# Minibinder substitutions against an Acuticoccus L,D-transpeptidase family protein

A loop proline, surrounded by side chains from two binder helices, was the most distinctive residue of the site on this L,D-transpeptidase family protein from Acuticoccus. Nonpolar residues and several arginines made up much of the surface around it.

Target sequence: MLVNVEGRVMRAAMGRSGIGTLKREGDGATPRGRMTPLAALTRGRVVTGYAALPVPHRGVRPADGWCDDAGSGRYNAYVRRPYAGSHEALLREDGLYDVVVATDDNQRPRVRRLGSAIFVHMARPAMTPTEGCLAFPRAAWQRAIVPLGPYLIGIEPRPRR

Starting minibinder, 71 residues: QSLSEILSKMSDDELRDNKIDAFMEVNGGDSKKEKKEAFDIAETFVDVMSKRNPKKKKKYDRYLEIHEKLV

Modelled complex:
Amino acid sequence: MLVNVEGRVMRAAMGRSGIGTLKREGDGATPRGRMTPLAALTRGRVVTGYAALPVPHRGVRPADGWCDDAGSGRYNAYVRRPYAGSHEALLREDGLYDVVVATDDNQRPRVRRLGSAIFVHMARPAMTPTEGCLAFPRAAWQRAIVPLGPYLIGIEPRPRR
Amino acid sequence: QSLSEILSKMSDDELRDNKIDAFMEVNGGDSKKEKKEAFDIAETFVDVMSKRNPKKKKKYDRYLEIHEKLV
């Protein structure tokens, strides 16, 4: 699947359900539209090739979590672990979150049940589908060719009129 | 003791590590008031960090710009 990032067309893995317009929690779709990176958590030295990251960032910690509990006031937001509600741990041993980028999906405003935890992260080998996130190959991150700028998903760049 | 005074006593490492948590709280607020309060904290981090490293001020202002849209 192709995305536009800062004028570059790049391959990315996307949600198993393709690009969705009316996204719901758990539907496996990548949201159609413009998606802006907000912050990044990193593990190890995978982003060493970047001269500077254009978002707030730090190393990931075991206590870093992200709430996906539609019944919580922290739905689709960072939480510190341990946390009583349903959530993901952002420190993963499988390497998928060796870079994990929080985005503005469902944040303007945040609406419960309309999706959570749509990140940008590492792709699995063979670019297998995600549950809705964007994913780029590890080599692309290591070579610093994945921009941390707005992503255009299923939409065209603004025409030159 | 003001937040600015507290942050001014932090090391560069402490400021770097805590600034992203301030920005994460802009996202985490459930009301406009909570988001505004978190944003004001993030602005204070940016002010202190910009005074310490003026050459990074444009980058720090960009962080505020992208998060202000959540408020």
């Amino acid at each position: 699947m192709l995305v536009n990032v800062e004028g570059r067309v790049m391959r990315a893995a996307m949600g198993r359900s393709g690009i969705g317009t009316l996204k719901r929690e758990g539907d496996g779709a990548t949201p159609r539209g413009r998606m802006t990176p907000l912050a990044a958590l990193t593990r190890g030295r995978v982003v060493t090739g970047y001269a500077a990251l254009p978002v707030p960032h730090r190393g990931v910690r075991p206590a870093d979590g992200w709430c996906d509990d539609a019944g919580s006031g922290r739905y689709n937001a960072y939480v510190r672990r341990p946390y009583a509600g349903s959530h993901e741990a952002l420190l993963r041993e499988d390497g998928l979150y060796d870079v994990v980028v929080a985005t503005d999906d469902n944040q303007r405003p945040r609406v419960r049940r309309l999706g959570s935890a749509i990140f940008v992260h590492m792709a699995r080998p063979a670019m297998t589908p995600t549950e809705g996130c964007l994913a780029f190959p590890r080599a692309a991150w290591q070579r610093a060719i994945v921009p941390l700028g707005p992503y255009l998903i299923g939409i065209e760049p603004r025409p030159r009129r | 003791q003001s937040l600015s005074e507290i942050l001014s006593k932090m090391s560069d490492d402490e400021l770097r590590d805590n600034k992203i948590d301030a920005f994460m709280e802009v996202n985490g607020g459930d009301s406009k008031k909570e988001k505004k309060e978190a944003f004001d904290i993030a602005e204070t981090f940016v002010d202190v960090m910009s005074k310490r490293n003026p050459k990074k001020k444009k980058k720090y202002d960009r962080y505020l710009e992208i998060h202000e849209k959540l408020v």

The starting binder met the proline, target Pro56, with Ile20 and Phe23 from helix 2 and with Tyr63 and His67 from helix 4. Its Asp21, Glu25 and Asp30 formed salt bridges with target Arg58, Arg74 and Arg110, respectively. All structures and effects described here were computed, and none was measured in an experiment. Each mutant was made from the best design so far and compared with it.

1. Met24Glu + Glu25Met + Lys59Arg was predicted to be harmful and was dropped. In helix 2, Met24 had rested against target Tyr78 and Glu25 had paired with target Arg74, while Lys59 in helix 4 only grazed target Leu53. The mutant could not be placed reliably, so its contacts were unknown. Exchanging the nonpolar and acidic positions plausibly spoiled both helix 2 interactions, though no substitution was tested alone.

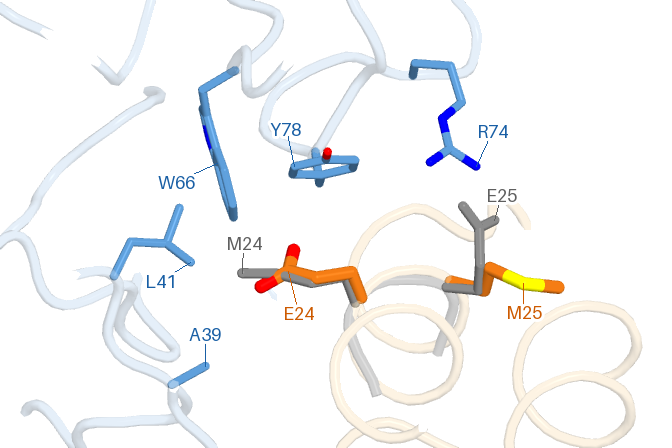
Met24Glu + Glu25Met laid onto the earlier pose near target Arg74 and Tyr78, with old side chains gray, new ones orange and target residues blue. Dashes in these pictures mark polar contacts in a single prediction; the discussion ignores those that don't recur across predictions.

2. Ile20Gln + Asp30Leu + Leu70Glu was expected to reduce affinity and was not kept. Binder Ile20 had covered target Ala39, Pro56, His57 and Arg58, the loop residue Asp30 had met target Gly73 and Arg110, and Leu70 in helix 4 had lain against target Leu38 and Arg108. No dependable pose emerged. Making two nonpolar contact residues polar while removing a salt bridge may have cost too much at once.

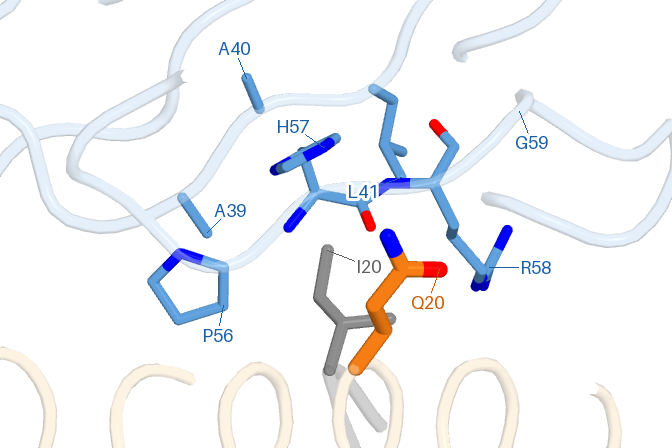
Ile20Gln superimposed on the earlier pose, beside target Ala39, Pro56, His57 and Arg58.

3. Ile66Ala was predicted to be harmless but brought no gain, so the starting design remained the best so far. The helix 4 isoleucine had leaned on target Leu38, which alanine hardly reached. That contact apparently contributed little.

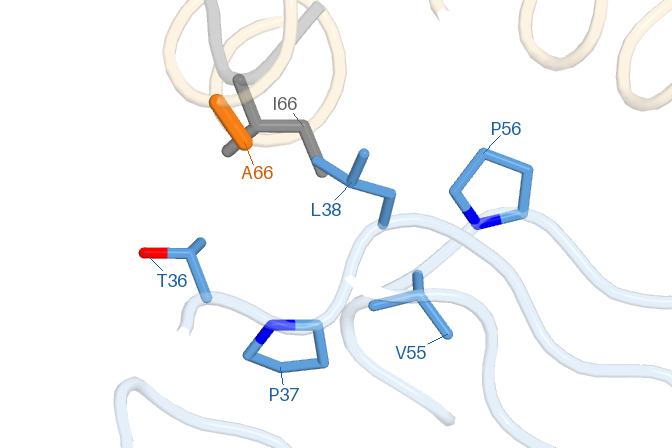
Ile66Ala with target Leu38, Val55 and Pro56.

4. Tyr63His + Ile66Leu was expected to enhance affinity and became the best design so far. Binder His63 kept the tyrosine's packing against target Val55 and Pro56, but lost its contact with Pro54 and its hydrogen bond to the Val55 backbone. Binder Leu66 lay against target Val55, whereas isoleucine had met Leu38. The pair may have fitted helix 4 more comfortably against this loop, but their contributions could not be separated.

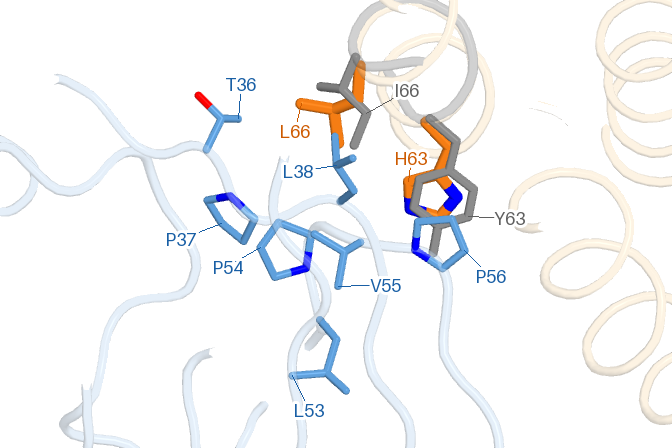
Tyr63His + Ile66Leu beside target Leu38, Pro54, Val55 and Pro56.

5. Lys59Ile was predicted to be helpful and was carried forward. The lysine had brushed target Leu53, and the isoleucine made similarly faint contact with target Ala52 and Leu53. A nonpolar side chain may suit those neighbours better than a charged one, although such light contacts did not really explain the gain.

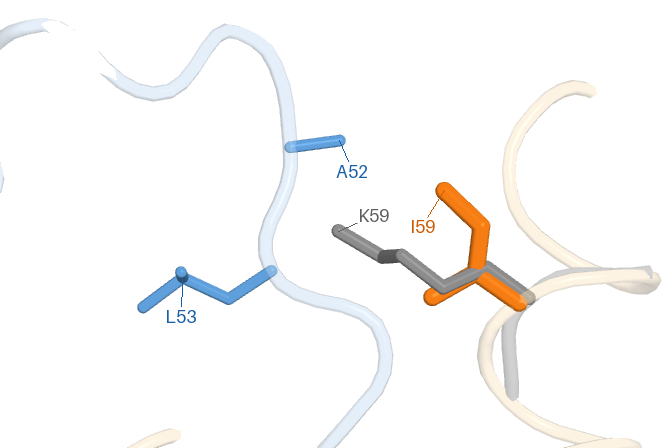
Lys59Ile near target Ala52 and Leu53.

6. With Gly28Leu + Leu66Phe, affinity was expected to fall, and neither substitution was kept. Gly28, at the end of helix 2, had hydrogen bonded through its backbone to target Arg74 and Arg110; leucine instead packed against Arg74 and Ala77. Binder Phe66 extended beyond target Val55 to Thr36, Pro37 and Pro150. Other contacts appeared along helix 4, but binder Asp21 lost its salt bridge to target Arg61, and binder Gly29 its backbone bond to Arg110. The added packing seemingly did not repay the lost polar interactions.

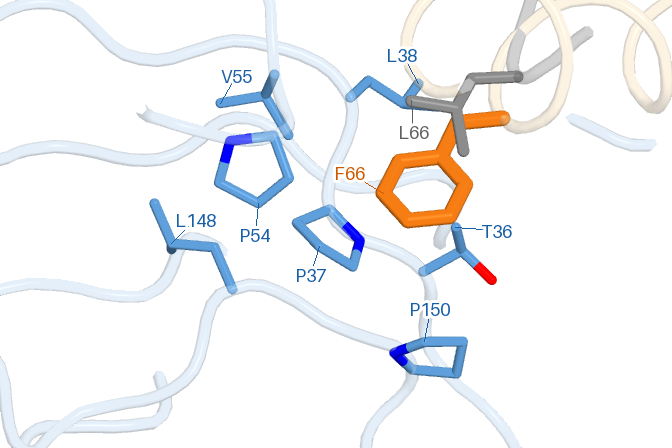
Leu66Phe among target Thr36, Pro37, Val55 and Pro150.

7. His67Asn was predicted to be very harmful and was discarded. The histidine had packed against target Leu38 and Pro56 and hydrogen bonded to the Leu38 backbone. The mutant gave no trustworthy pose. Asparagine can also form hydrogen bonds, but it probably could not fill the space that the ring had occupied.

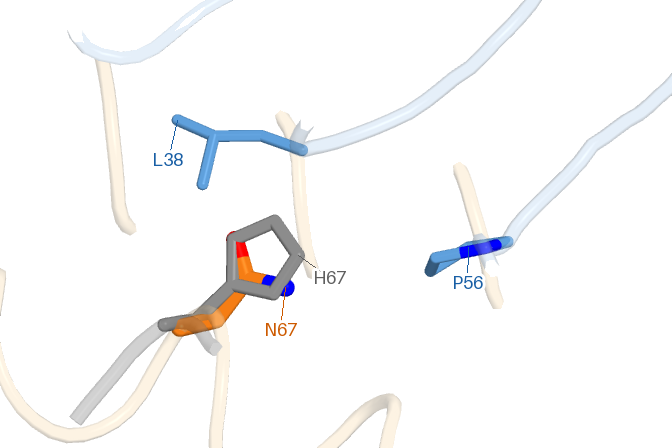
His67Asn with target Leu38 and Pro56.

8. Ile20Phe was expected to enhance affinity greatly, giving a new best design so far. Phenylalanine retained the contacts with target Ala39, Pro56, His57 and Arg58 and also reached Leu41. Elsewhere, binder His63 gained a hydrogen bond to the backbone of target Val55. The broad ring probably covered this patch, formed mostly by strands, more completely than isoleucine had.

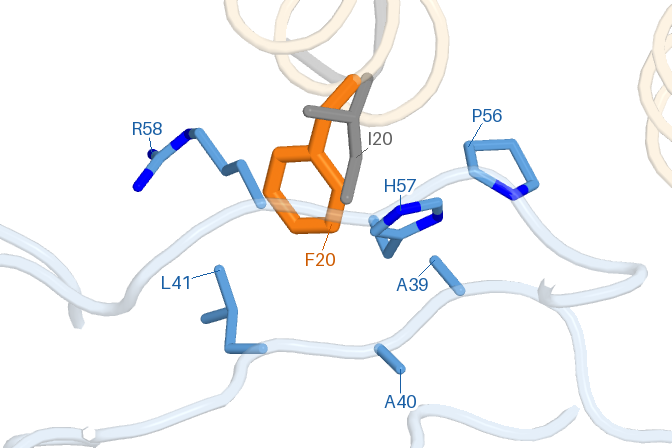
Ile20Phe against target Ala39, Leu41, Pro56, His57 and Arg58.

9. For Lys69Met, the prediction was a large loss of affinity, so the lysine stayed. This helix 4 residue had lain along target Arg108, whereas methionine turned to target Thr36. Contacts shifted further away too: binder Phe23 moved from target Pro56 to Leu38 and Ala39, and binder Glu25 lost its salt bridge to target Arg74. The penalty may have reflected this wider rearrangement more than the chemistry of methionine itself.

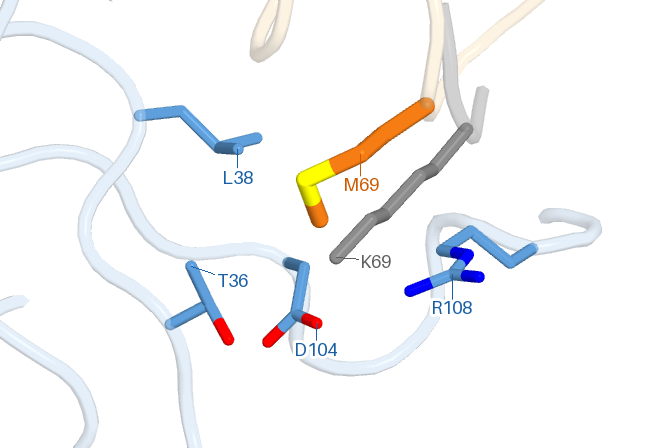
Lys69Met near target Thr36 and Arg108.

10. Asp17Glu + Gly28His + Leu70Gln was predicted to be harmful and was set aside. Glu17 in helix 2 preserved the aspartate's contacts with target Arg58 and Arg61. Binder His28 added packing against target Trp66, Ala77 and Arg110, along with hydrogen bonds to Tyr78 and Gln107. However, binder residues 27 to 29 all lost their backbone bonds to target Arg110, and Gln70 gave up most of the leucine's packing. Either loss could have outweighed the new contacts.

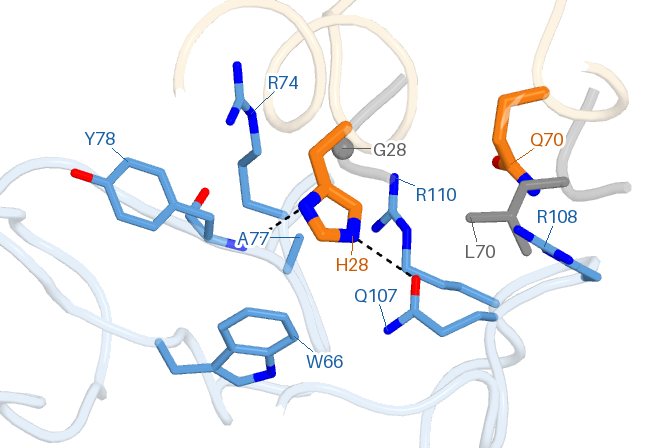
Gly28His + Leu70Gln with target Trp66, Tyr78, Gln107, Arg108 and Arg110.

11. Asn27Leu + Asp30Gln + Leu70Thr was predicted to be helpful, and all three substitutions entered the best design so far. Leu27 in helix 2 kept the backbone hydrogen bond to target Arg110 and added packing against target Leu38 and Gln107. Binder Gln30 still met target Gly73 but lacked the salt bridge to Arg110, and Thr70 only skimmed target Leu38, Gln107 and Arg108. Leu27 may have taken over surface vacated by Leu70, though no mutant isolated its effect.

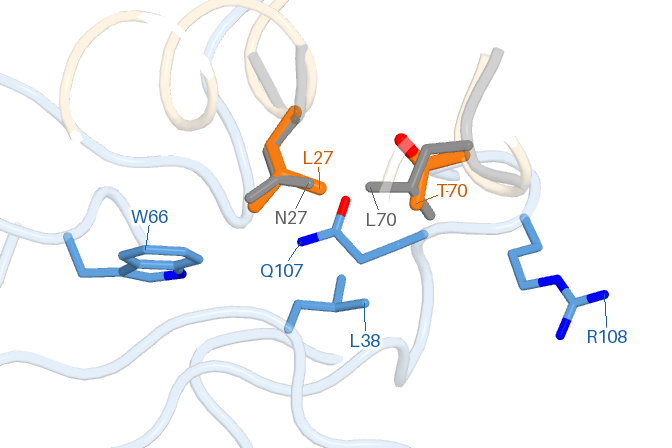
Asn27Leu + Leu70Thr beside target Leu38, Gln107 and Arg108.

12. Lys19Phe + Lys69Met was expected to reduce affinity and was not adopted. Lys19 in helix 2 had made no lasting target contact, while phenylalanine reached target Pro56. Binder Met69 traded packing against target Arg108 for contact with Thr36 and a backbone bond to Arg108. Hydrogen bonds from binder Gly29 to target Arg110 and from binder His67 to target Leu38 disappeared, which may have offset the additions.

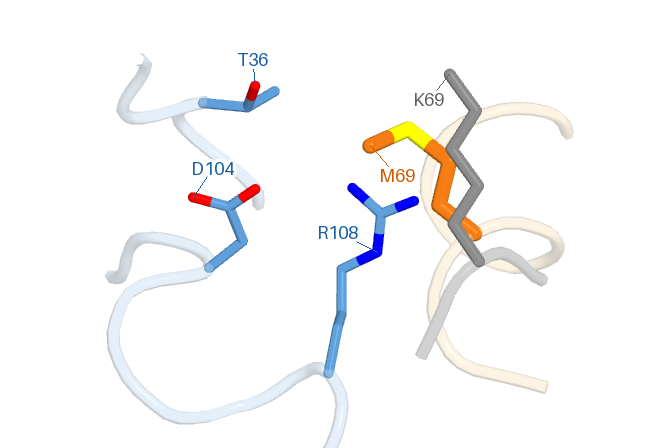
Lys69Met with target Thr36, Asp104 and Arg108.

13. Arg16Met was predicted to be harmful, so the arginine was retained. Both side chains at this helix 2 position made only glancing contact with target His57, and the contacts did not account for the result.

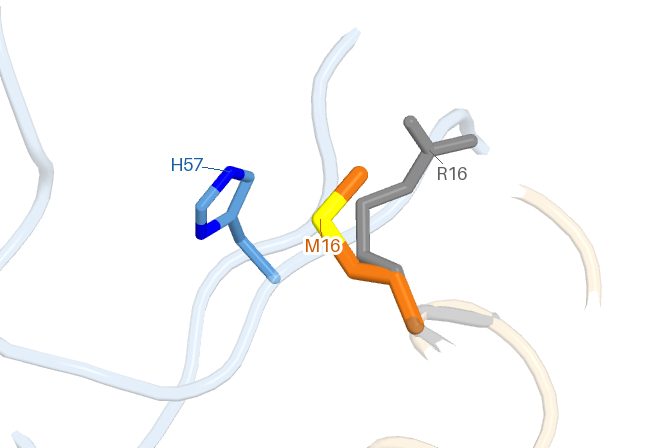
Arg16Met beside target His57.

14. Lys69Met, now made alone on the design from mutant 11, was expected to leave affinity about unchanged and was not kept. This time methionine lay along target Arg108 as lysine had, presumably because both offer a long, flexible chain. The contrast with mutant 9 suggested that its effect depended on the surrounding binder residues.

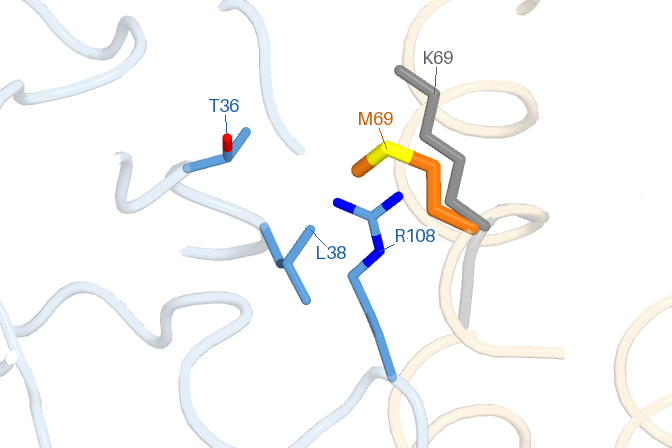
Lys69Met near target Thr36, Leu38 and Arg108.

15. Lys57Ala + His67Phe + Lys69Met was predicted to be harmless, without displacing the best design so far. Binder position 57 had no persistent target contact in either form, and Met69 stayed against target Arg108. Binder Phe67 maintained the packing against target Leu38 and Pro56 without the histidine's hydrogen bond. Taken with mutant 7, this suggested that the ring mattered more than the bond.

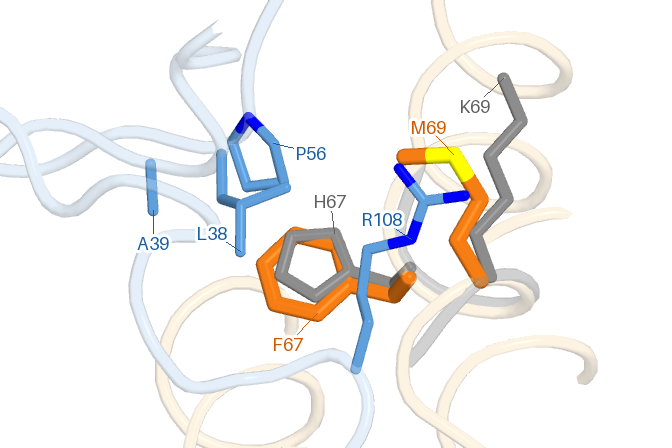
His67Phe + Lys69Met with target Leu38, Pro56 and Arg108.

16. On its own, Lys19Phe was expected to reduce affinity and was dropped. The ring again reached target Pro56 from a previously unengaged position. Binder His63 gained contact with target Pro54, but binder His67 lost its packing against Pro56. Phe19 may have competed for an already well covered proline, and it could also have accounted for the result of mutant 12.

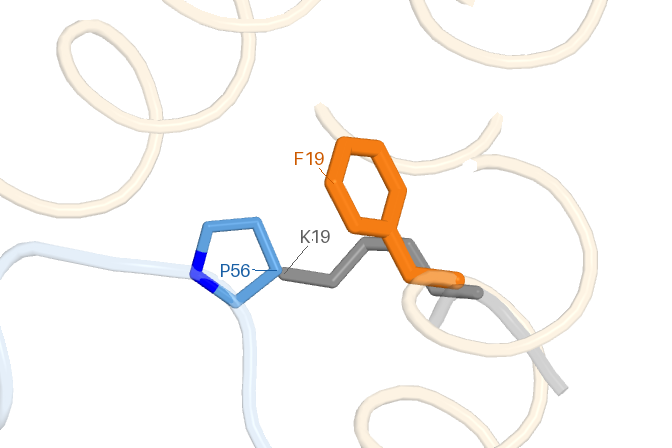
Lys19Phe beside target Pro56.

17. Ala22Leu + Gln30Asp + Lys57Ala was predicted to be strongly harmful and was discarded. Binder Asp30 regained the salt bridge to target Arg110 but left Gly73, and binder Lys69 came away from target Arg108. Binder positions 22 and 57 had no stable target contact before or after. Since Asp30 and Ala57 had been tolerated in other designs, strain from the larger Leu22 within the binder was a possible cause, though an untested one.

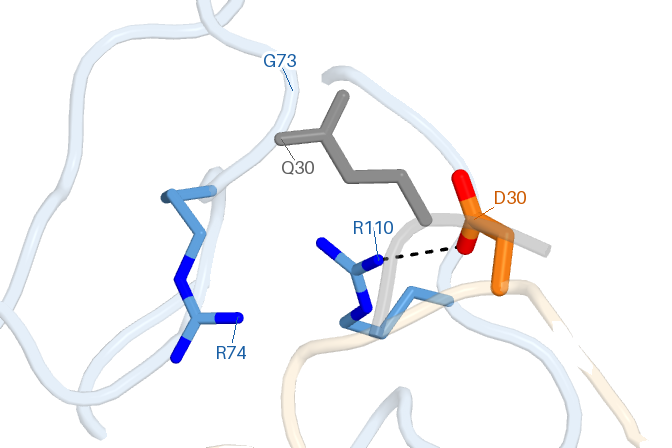
Gln30Asp near target Gly73, Arg74 and Arg110.

18. No appreciable change in affinity was expected from Phe39Tyr + Lys58Ala, which was not carried forward. These binder positions, in helices 3 and 4 respectively, did not engage the target before or after, consistent with the neutral result.

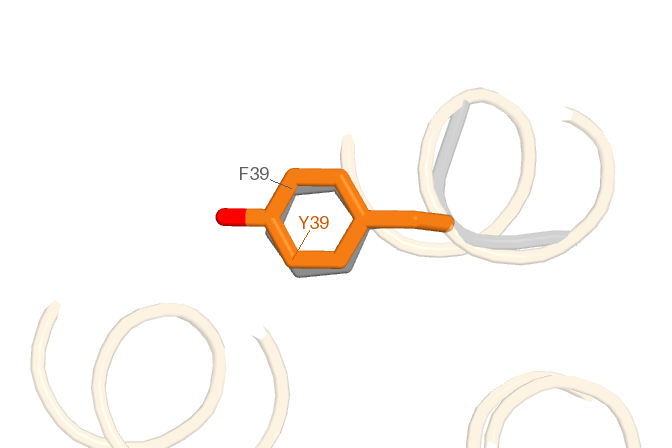
Phe39Tyr, with no target residue close enough to be drawn.

19. Arg16Tyr + Lys69Tyr + Thr70Met was expected to reduce affinity sharply and was not kept. Binder Tyr16 packed against and hydrogen bonded to target His57, which arginine had only grazed. Binder Tyr69 spread beyond target Arg108 to Thr36, Leu38 and Asp104, and binder Met70 firmed up the threonine's faint contacts with target Leu38, Gln107 and Arg108. These richer contacts did not explain the loss, although three bulky side chains may have been hard to accommodate together.

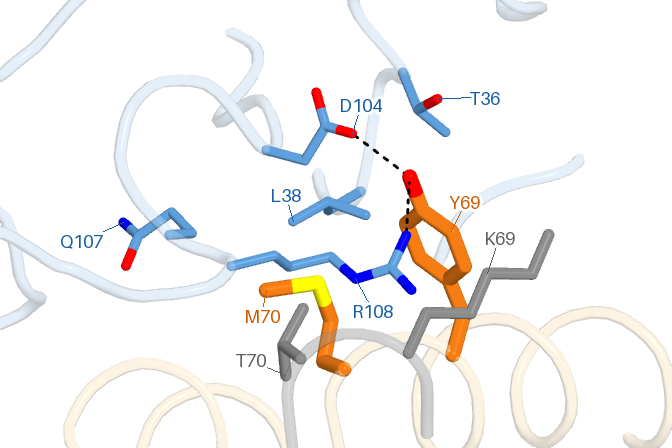
Lys69Tyr + Thr70Met among target Thr36, Leu38, Asp104, Gln107 and Arg108.

The best design overall was mutant 11, which differed from the start by Ile20Phe + Asn27Leu + Asp30Gln + Lys59Ile + Tyr63His + Ile66Leu + Leu70Thr. Its interface was modelled with confidence, and its predicted affinity was much greater than that of the starting binder.

Final sequence: QSLSEILSKMSDDELRDNKFDAFMEVLGGQSKKEKKEAFDIAETFVDVMSKRNPKKKKIYDRHLELHEKTV

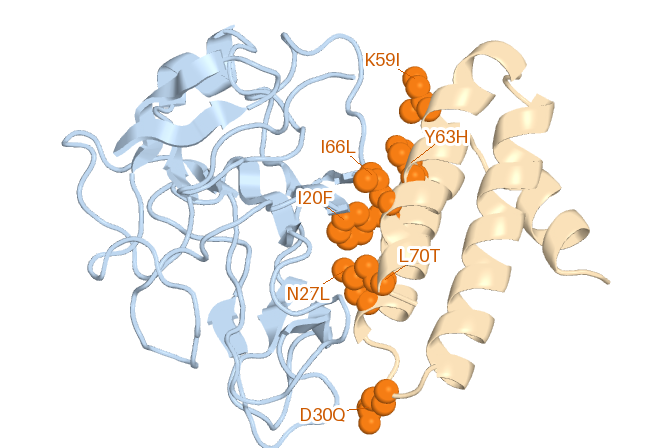
The whole final complex, with the target pale blue, the binder pale orange and the side chains that differ from the start as orange spheres.

The predictions favored a binder that surrounded target Pro56 and its nonpolar neighbours with rings. Binder Phe20, reaching target Leu41, gave the clearest single gain, and Phe23, His63 and His67 completed the cluster. Position 67 appeared to need a ring, either histidine or phenylalanine. Aliphatic side chains suited the edges: Met24 lay against target Tyr78, Ile59 was helpful alone, and Leu27 and Leu66 arrived in helpful combinations.

Around that core, the favored design paired binder Asp17, Asp21 and Glu25 with target Arg58, Arg61 and Arg74, presented the backbone of residues 27 to 29 to target Arg110, and laid Lys69 along target Arg108. The predictions argued against asparagine at binder position 67, phenylalanine at 19 and methionine at 16, and against combinations that enlarged Gly28 or made positions 20 or 24 polar. Extra bulk at the rim often added contacts while lowering predicted affinity.